The surface this nanobody covers combines exposed strands, a loop and a short helix, with hydrophobic side chains set among charged ones. It belongs to a eukaryotic iron-binding zinc finger CDGSH type domain-containing protein. All structures and binding effects here come from computation, not measurement.

Target sequence: MSVVVRAGQINAEIKKDVDKVVDMLKAEDLPKKAVFCRCWKSKKFPYCDGAHAKHNTETGDNVGPLIVEKAA

Starting nanobody: QVQLVESGGGLVQAGGSLRLSCAASGRTSNIVIMGWFRQAPGKERDIVAAIMWYQEGTYYADSVKGRFTISRDNAKNTVYLQMNSLKPEDTAVYYCNAEYTDYRYLHLAISWGQGTQVTVSS

The two are predicted to dock like this:
């Protein structure tokens, strides 16, 4: 009936040798302010290393990290 | 409300070195990332390097990797850019920026410095 067109990959780079990329973290093990990658390009994934800035400059995008701050 | 002041720019011969500094003031405990961008005449402002302020992580543009080193001194609220093996194409105004949390509105705000000129002569 129709041609199936596959969508582009959201994750082009991170851990392509596993079936599904999953990071499980315990809240108690997080630093006080944890900054997580949402661009799928960080070399410190799942933590942000600033790679979103290059992505945004190259593509005109507006990706930023997820920031989680622990209560005292 | 993070204020940034760059210093260390100047004129240097190709192959030379410069060290840029950027001092942050104001609500510096809210800083998440600091970085250096540059803008050559007629070009858009482009990233050079970035450093995570309270966790490990650095990023370098491919064009400067191996030649430039970003570092920080959290006690002095200062980020540095050591620029070695400079080339004429590194000529630009270099801007420091900081991304910081604004808890009033639960978003990430950005501050920019005034810029410092780096000129590399052949």
């Amino acid at each position: 009936m129709s041609v199936v067109v596959r969508a582009g990959q959201i994750n082009a780079e991170i851990k392509k040798d596993v079936d599904k990329v999953v990071d499980m973290l315990k809240a108690e093990d997080l630093p006080k302010k944890a900054v997580f990658c949402r661009c799928w390009k960080s070399k410190k994934f799942p933590y942000c290393d600033g790679a979103h800035a290059k992505h945004n400059t190259e593509t005109g995008d507006n990706v930023g990290p997820l920031i989680v701050e622990k209560a005292a | 409300q993070v204020q940034l002041v760059e210093s260390g720019g100047g004129l240097v011969q190709a192959g030379g070195s410069l060290r840029l500094s950027c001092a942050a003031s104001g609500r510096t405990s809210n800083i998440v990332i600091m970085g250096w961008f540059r803008q050559a005449p007629g070009k858009e402002r482009d990233i050079v390097a970035a450093i995570m302020w309270y966790q490990e992580g650095t990023y370098y543009a491919d064009s400067v990797k191996g030649r430039f080193t970003i570092s920080r001194d959290n006690a002095k609220n200062t980020v540095y850019l050591q620029m070695n093996s400079l080339k004429p194409e590194d000529t630009a105004v270099y801007y420091c920026n900081a991304e910081y949390t604004d808890y009033r509105y639960l978003h990430l705000a950005i501050s920019w410095g005034q810029g410092t000129q780096v000129t590399v002569s052949s």

Residues are numbered sequentially along each chain, without an antibody numbering scheme. Each design makes substitutions in the incumbent, the best binder so far by prediction, and is compared with it.

## Design 1: Asn30Asp, Val32Ile and Gln55Glu

What do Asn30Asp and Val32Ile in CDR1, with Gln55Glu in CDR2, do to the interaction?

Result: They are predicted to loosen it, so the starting nanobody stays.

In the incumbent, Asn30 grazes target Lys33, and Val32 rests on target Val35 and Ile67. The binder's Gln55 hydrogen-bonds to the backbone of target Val35 and Cys48. The variant has no reliable modelled pose, and no single substitution can be blamed.

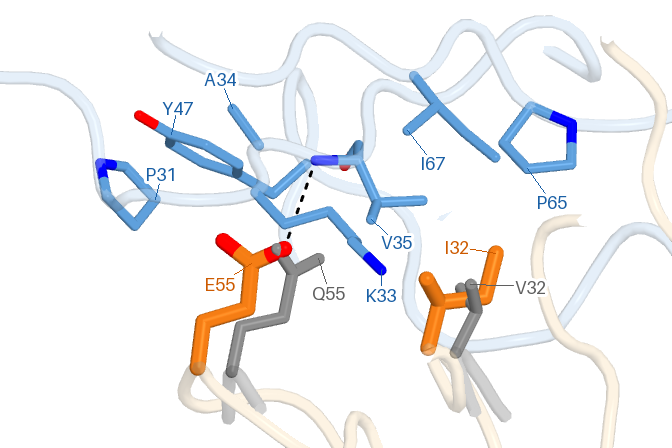
Gln55Glu and Val32Ile near target Lys33, Val35, Tyr47 and Ile67, with old side chains gray, new ones orange and target residues blue. Here and below, any dashes link polar atoms that lie close in one sampled model; the text counts only contacts that most of the models share.

## Design 2: Trp53Ile

How does predicted affinity change with Trp53Ile in CDR2?

Result: It rises, and this design becomes the incumbent.

Neither side chain makes steady contact with the target, but other binder residues gain contacts. The Ser29 backbone hydrogen-bonds to target Lys33, Tyr54 leans against that same lysine, and Gln55 meets target Tyr47. Removing the bulky indole may let the loops settle more closely.

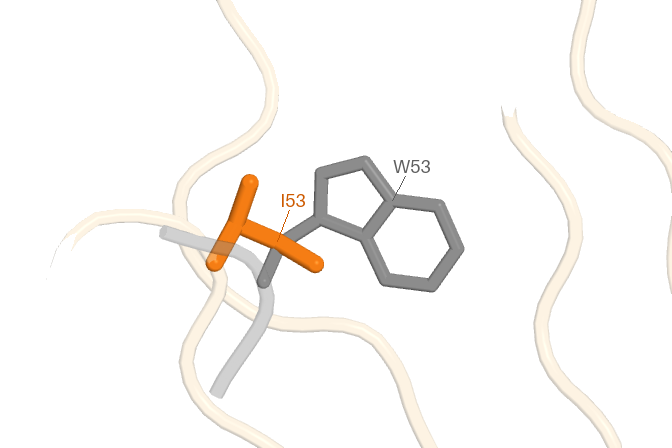
Trp53Ile, with no target residue close enough to draw.

## Design 3: Glu56Asp

Is predicted binding lower or higher after Glu56Asp in CDR2?

Result: Neither; it is essentially the same, and the incumbent stays.

Glutamate only brushes target Lys44. Aspartate does likewise and also grazes target Cys48. Shortening a peripheral side chain while keeping its charge seems to matter little.

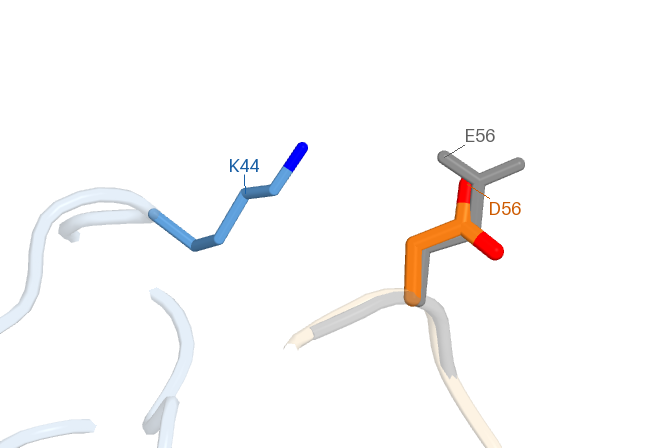
Glu56Asp beside target Lys44.

## Design 4: Gln55Val

How does the CDR2 variant Gln55Val stack up against the incumbent?

Result: Far behind it in predicted binding.

The binder's Gln55 lies against target Val35 and Tyr47 while its amide bonds to the target backbone. Valine is shorter and has no side-chain hydrogen-bonding groups, which plausibly removes an anchor. The variant yields no trustworthy pose to confirm this.

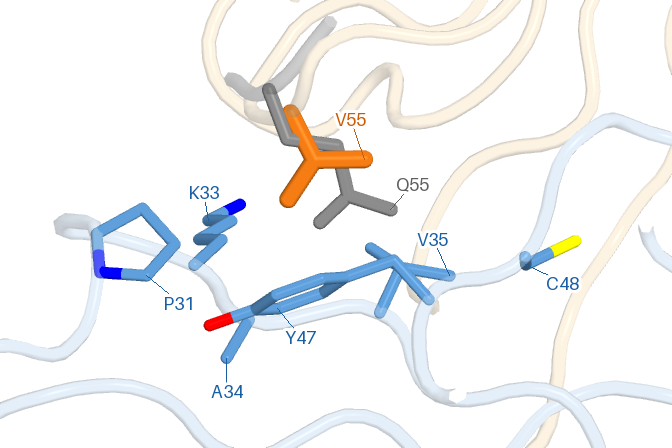
Gln55Val among target Val35, Tyr47 and Cys48.

## Design 5: Ser29Asp, Val32Thr and Leu108Val

Do Ser29Asp and Val32Thr in CDR1, with Leu108Val in CDR3, improve affinity?

Result: No, predicted affinity is poorer.

Asp29 keeps the backbone hydrogen bond to target Lys33, and Thr32 still touches target Lys33 and Val35. Val108, however, hardly reaches target Ile67, where leucine sat snugly. The binder's Glu99 gains a hydrogen bond to target His52. Thinner packing or a hydroxyl on a hydrophobic patch could explain the loss, but the design cannot separate them.

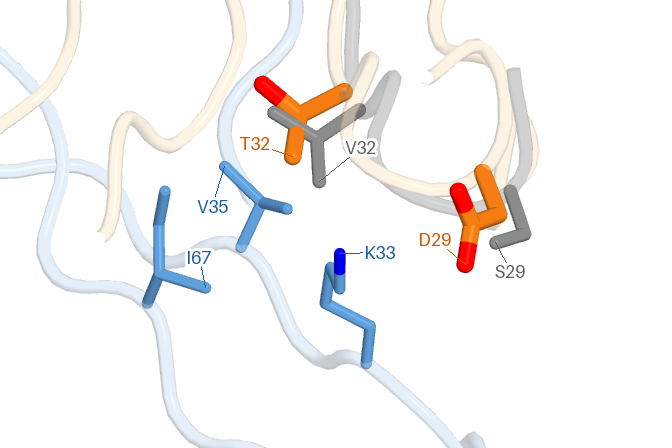
Val32Thr and Ser29Asp, with target Lys33, Val35 and Ile67.

## Design 6: Thr101Ile

True or false: the CDR3 variant Thr101Ile and the incumbent bind about equally?

Result: False; the variant is predicted to bind better and becomes the incumbent, carrying Trp53Ile with it.

Threonine touches target Ile67. Isoleucine keeps that contact and extends to target Lys33. A lysine has a long hydrocarbon stem beneath its charge, so a larger, nonpolar side chain probably suits this spot.

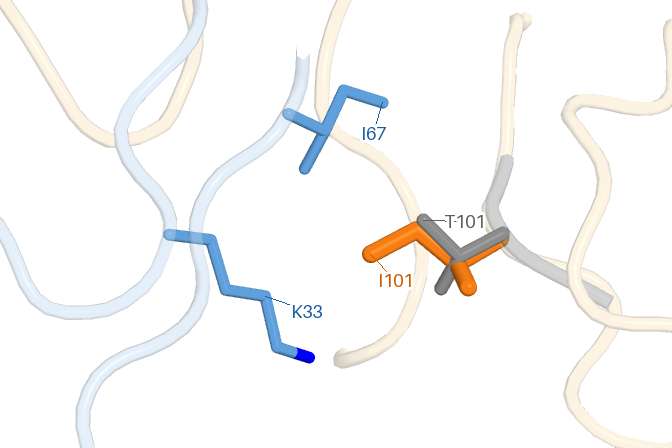
Thr101Ile beside target Lys33 and Ile67.

## Design 7: Val32Ile

What does Val32Ile alone do to the interaction?

Result: It loosens the modelled interaction.

In this incumbent, Val32 sits on target Val35, and isoleucine reaches target Ile67 as well. The binder's Glu99 gains a hydrogen bond to target His52, while its Tyr54 loses touch with target Lys32. The extra bulk may nudge the loops out of place, though the contacts do not clearly explain the loss.

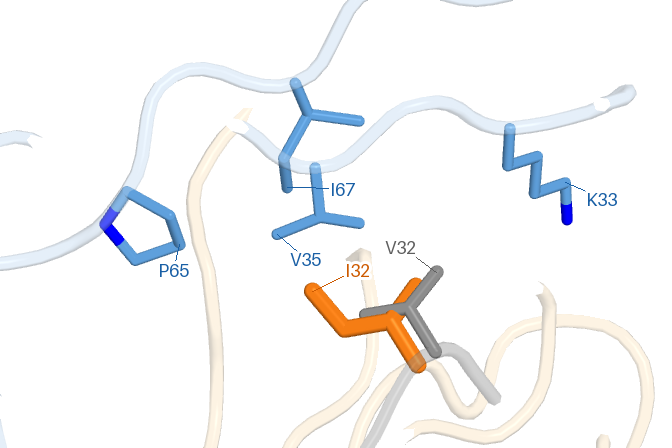
Val32Ile near target Lys33, Val35, Pro65 and Ile67.

## Design 8: Gln55Met

How does predicted affinity respond to Gln55Met?

Result: It falls sharply.

Methionine nestles against target Pro31, Val35, Tyr47 and Cys48, and the binder's Glu99 again bonds to target His52. But glutamine's hydrogen bonds to the backbone of target Val35 and Cys48 are gone. Methionine has the reach that valine lacks, so the missing amide is the likely common cause. Covering backbone polar groups without giving them a partner tends to be costly.

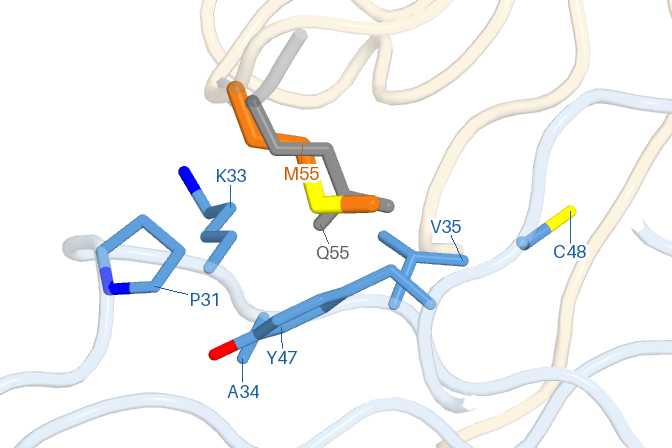
Gln55Met among target Pro31, Val35, Tyr47 and Cys48.

## Design 9: Met52Asn

Is predicted binding lower or higher after Met52Asn in CDR2?

Result: It is essentially unchanged, so Met52 stays.

Methionine spans target Val35, Cys48 and Asp49. Asparagine touches only Cys48 and hydrogen-bonds to its backbone, while the binder's Gln55 loses that bond and its packing against target Val35. Nearby, binder Tyr54 moves from target Lys32 to Val35, and binder Val32 and Ile33 pick up target Ile67 and His52, respectively. Gains and losses appear to cancel.

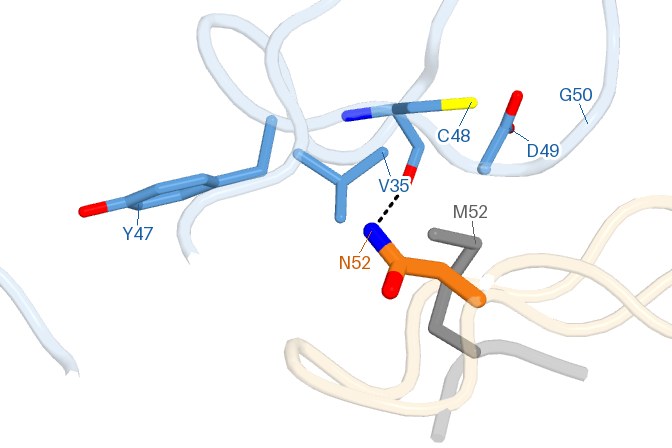
Met52Asn near target Val35, Cys48 and Asp49.

## Design 10: Ile33Gln

How does the CDR1 variant Ile33Gln compare with the incumbent?

Result: It comes in behind on predicted binding.

The binder's Ile33 only skims target Cys48 and His52. Glutamine skims these and target Gly50, without forming a hydrogen bond. Such faint contacts explain little, although an unpartnered amide may be less comfortable here than a hydrocarbon.

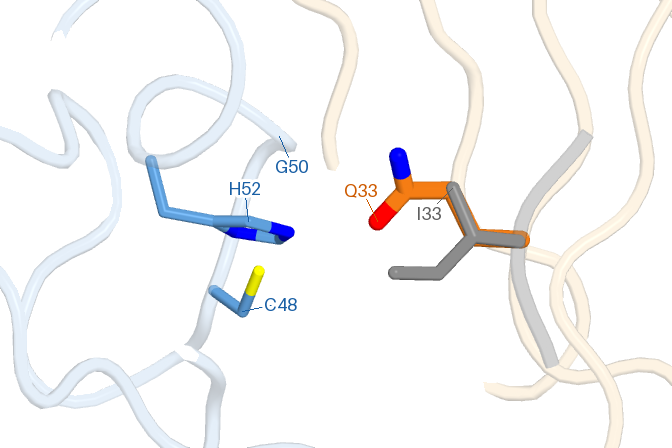
Ile33Gln near target Cys48, Gly50 and His52.

## Design 11: Met52Val, Gln55Met and Tyr59Ala

Do Met52Val, Gln55Met and Tyr59Ala, all in CDR2, give better affinity?

Result: No, predicted affinity is far poorer.

Val52 keeps methionine's target partners, but Met55 again lacks the hydrogen bonds to the target backbone. Ala59 gives up tyrosine's contact with target Ala51 and Lys54, retaining target Gly50 and adding a backbone-to-backbone bond with target Asp49. Binder Tyr54 leaves target Lys32, and scattered new packing elsewhere does not compensate. Gln55Met alone causes a large predicted loss, so the cost of the others is unclear.

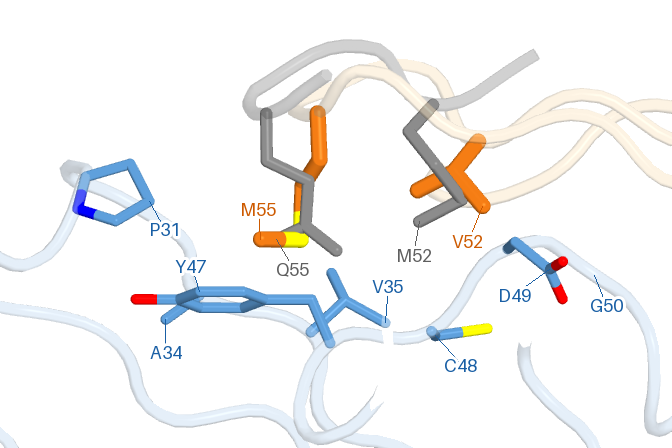
Gln55Met and Met52Val near target Val35, Tyr47, Cys48 and Asp49.

## Design 12: Ser29Arg, Ala50Pro and Tyr59Lys

True or false: a variant with Ser29Arg in CDR1, plus Ala50Pro and Tyr59Lys in CDR2, binds about as well as the incumbent?

Result: False; it is predicted to bind far worse.

Arg29 preserves the backbone bond to target Lys33, and Pro50 presses on target Gly50, which alanine only grazed. Where Tyr59 covered target Gly50, Ala51 and Lys54, lysine retains just Ala51. Binder Tyr54 also loses target Lys32. Losing the ring, adding positive charge near target lysines and straining the backbone with proline are all possible causes.

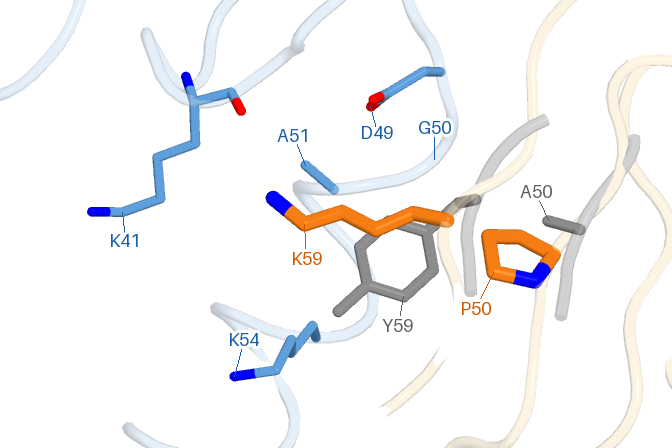
Tyr59Lys and Ala50Pro near target Asp49, Gly50, Ala51 and Lys54.

## Design 13: Ser29Gln

What does Ser29Gln do to the interaction?

Result: Nothing notable; the predicted interaction holds, and serine stays.

Both residues hydrogen-bond to target Lys33 through the binder's backbone, so the longer side chain seems to have little to add.

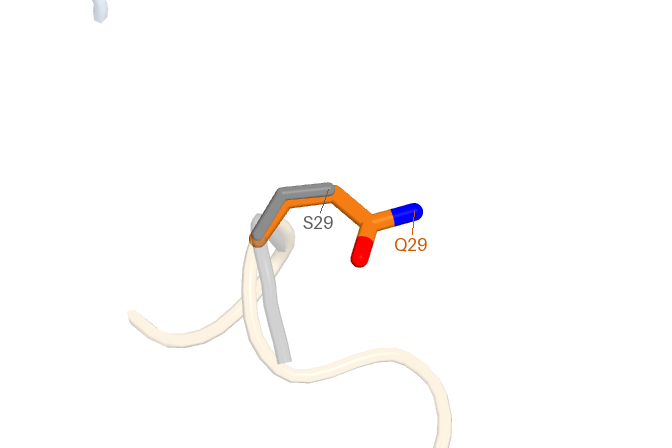
Ser29Gln, with no target residue near enough to show.

## Design 14: Ser29Gly

How does predicted affinity change with Ser29Gly?

Result: It holds steady, leaving the incumbent in place.

Glycine has no side chain, yet the backbone bond to target Lys33 survives. The serine hydroxyl appears dispensable.

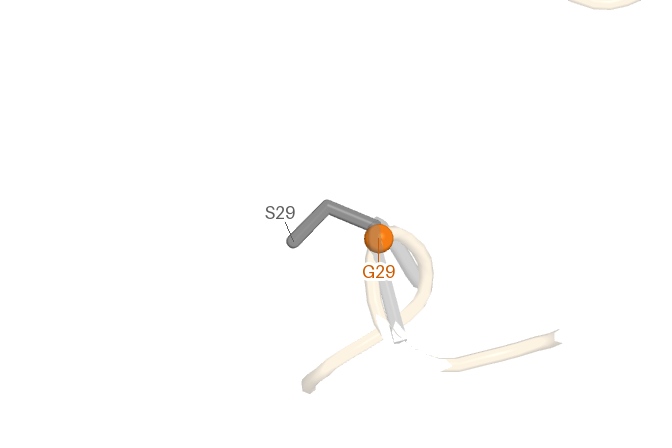
Ser29Gly, with no target residue within drawing range.

## Design 15: Ser29Glu

Is predicted binding lower or higher after Ser29Glu?

Result: Neither, and serine again remains.

The backbone bond to target Lys33 persists, and the binder's Asn30 adds a hydrogen bond to that lysine. Glutamate forms no salt bridge, a reminder that a nearby opposite charge guarantees nothing.

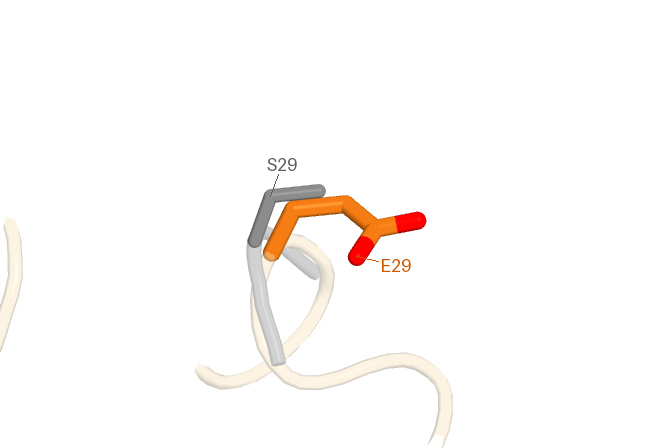
Ser29Glu, with no target residue close enough to appear.

## Design 16: Met34Arg, Glu56Asp and Leu106Tyr

How does a variant with Met34Arg in CDR1, Glu56Asp in CDR2 and Leu106Tyr in CDR3 stack up?

Result: Ahead in predicted binding, so all three substitutions enter the incumbent.

Binder position 34 has no steady target contact before or after, and Asp56 still just brushes target Lys44. Unlike leucine, Tyr106 engages the target, hydrogen-bonding to Glu69. The binder's Phe37 gains target Ala53, its Ile101 shifts from target Ile67 to Glu69, and its Leu108 loses target Pro65. The tyrosine hydroxyl is an appealing explanation, and Glu56Asp was neutral in an earlier incumbent, but neither Leu106Tyr nor Met34Arg is tested alone.

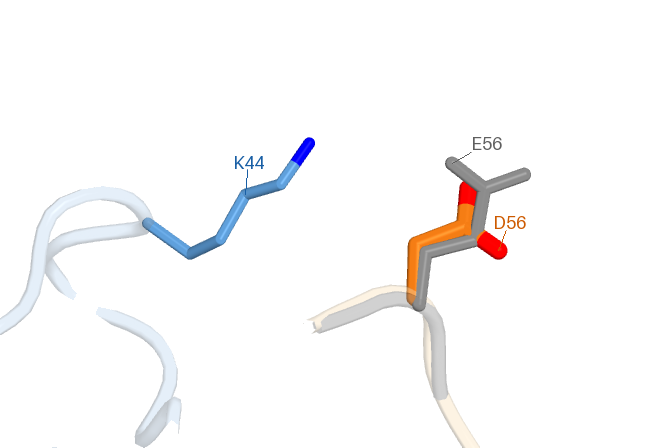
Glu56Asp next to target Lys44.

## What this target wants

The best design overall is design 16, which carries Met34Arg, Trp53Ile, Glu56Asp, Thr101Ile and Leu106Tyr. It has a confidently modelled interface and is predicted to bind far better than the starting nanobody.

Final nanobody: QVQLVESGGGLVQAGGSLRLSCAASGRTSNIVIRGWFRQAPGKERDIVAAIMIYQDGTYYADSVKGRFTISRDNAKNTVYLQMNSLKPEDTAVYYCNAEYIDYRYYHLAISWGQGTQVTVSS

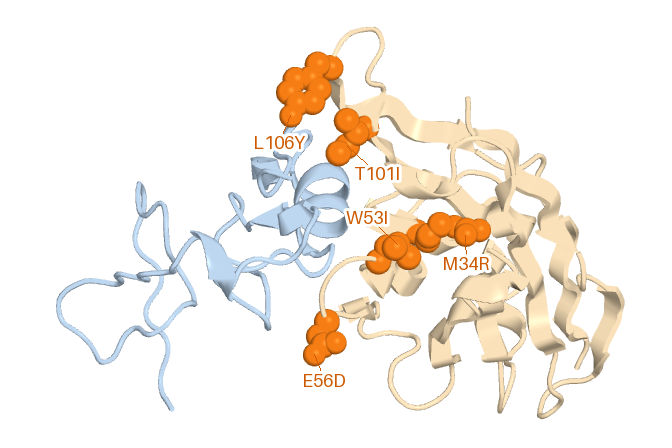
The final complex, with the target pale blue, the binder pale orange and side chains that differ from the start as orange spheres.

Above all, the predictions favor glutamine at binder position 55, where its amide bonds to the backbone of target Val35 and Cys48. Beside it, binder position 52 accepts either methionine's packing or asparagine's hydrogen bond, and position 53 does better with isoleucine than tryptophan.

Along the target's strands, the predictions favor fitted hydrophobic side chains: valine at binder position 32 and isoleucine at 101. The best model also places binder Leu108 on target Ile67, Tyr54 on target Lys32 and Lys33, and the hydroxyls of Tyr103 and Tyr106 at target Glu69.

The target's helix is covered by binder Tyr59 and framework residues Phe37, Ile47 and Asp46, the last forming a salt bridge with target Lys54. Tyr59 looks worth keeping, though it is only ever replaced alongside other substitutions. Binder position 29 tolerates varied side chains, apparently because its backbone makes the contact.

The predictions argue against nonpolar replacements for the binder's Gln55, enlarging its Val32 to isoleucine, and swapping its Ile33 for glutamine. On this surface, touching more of the target seems to help only when the side chain fits and backbone polar groups keep their partners.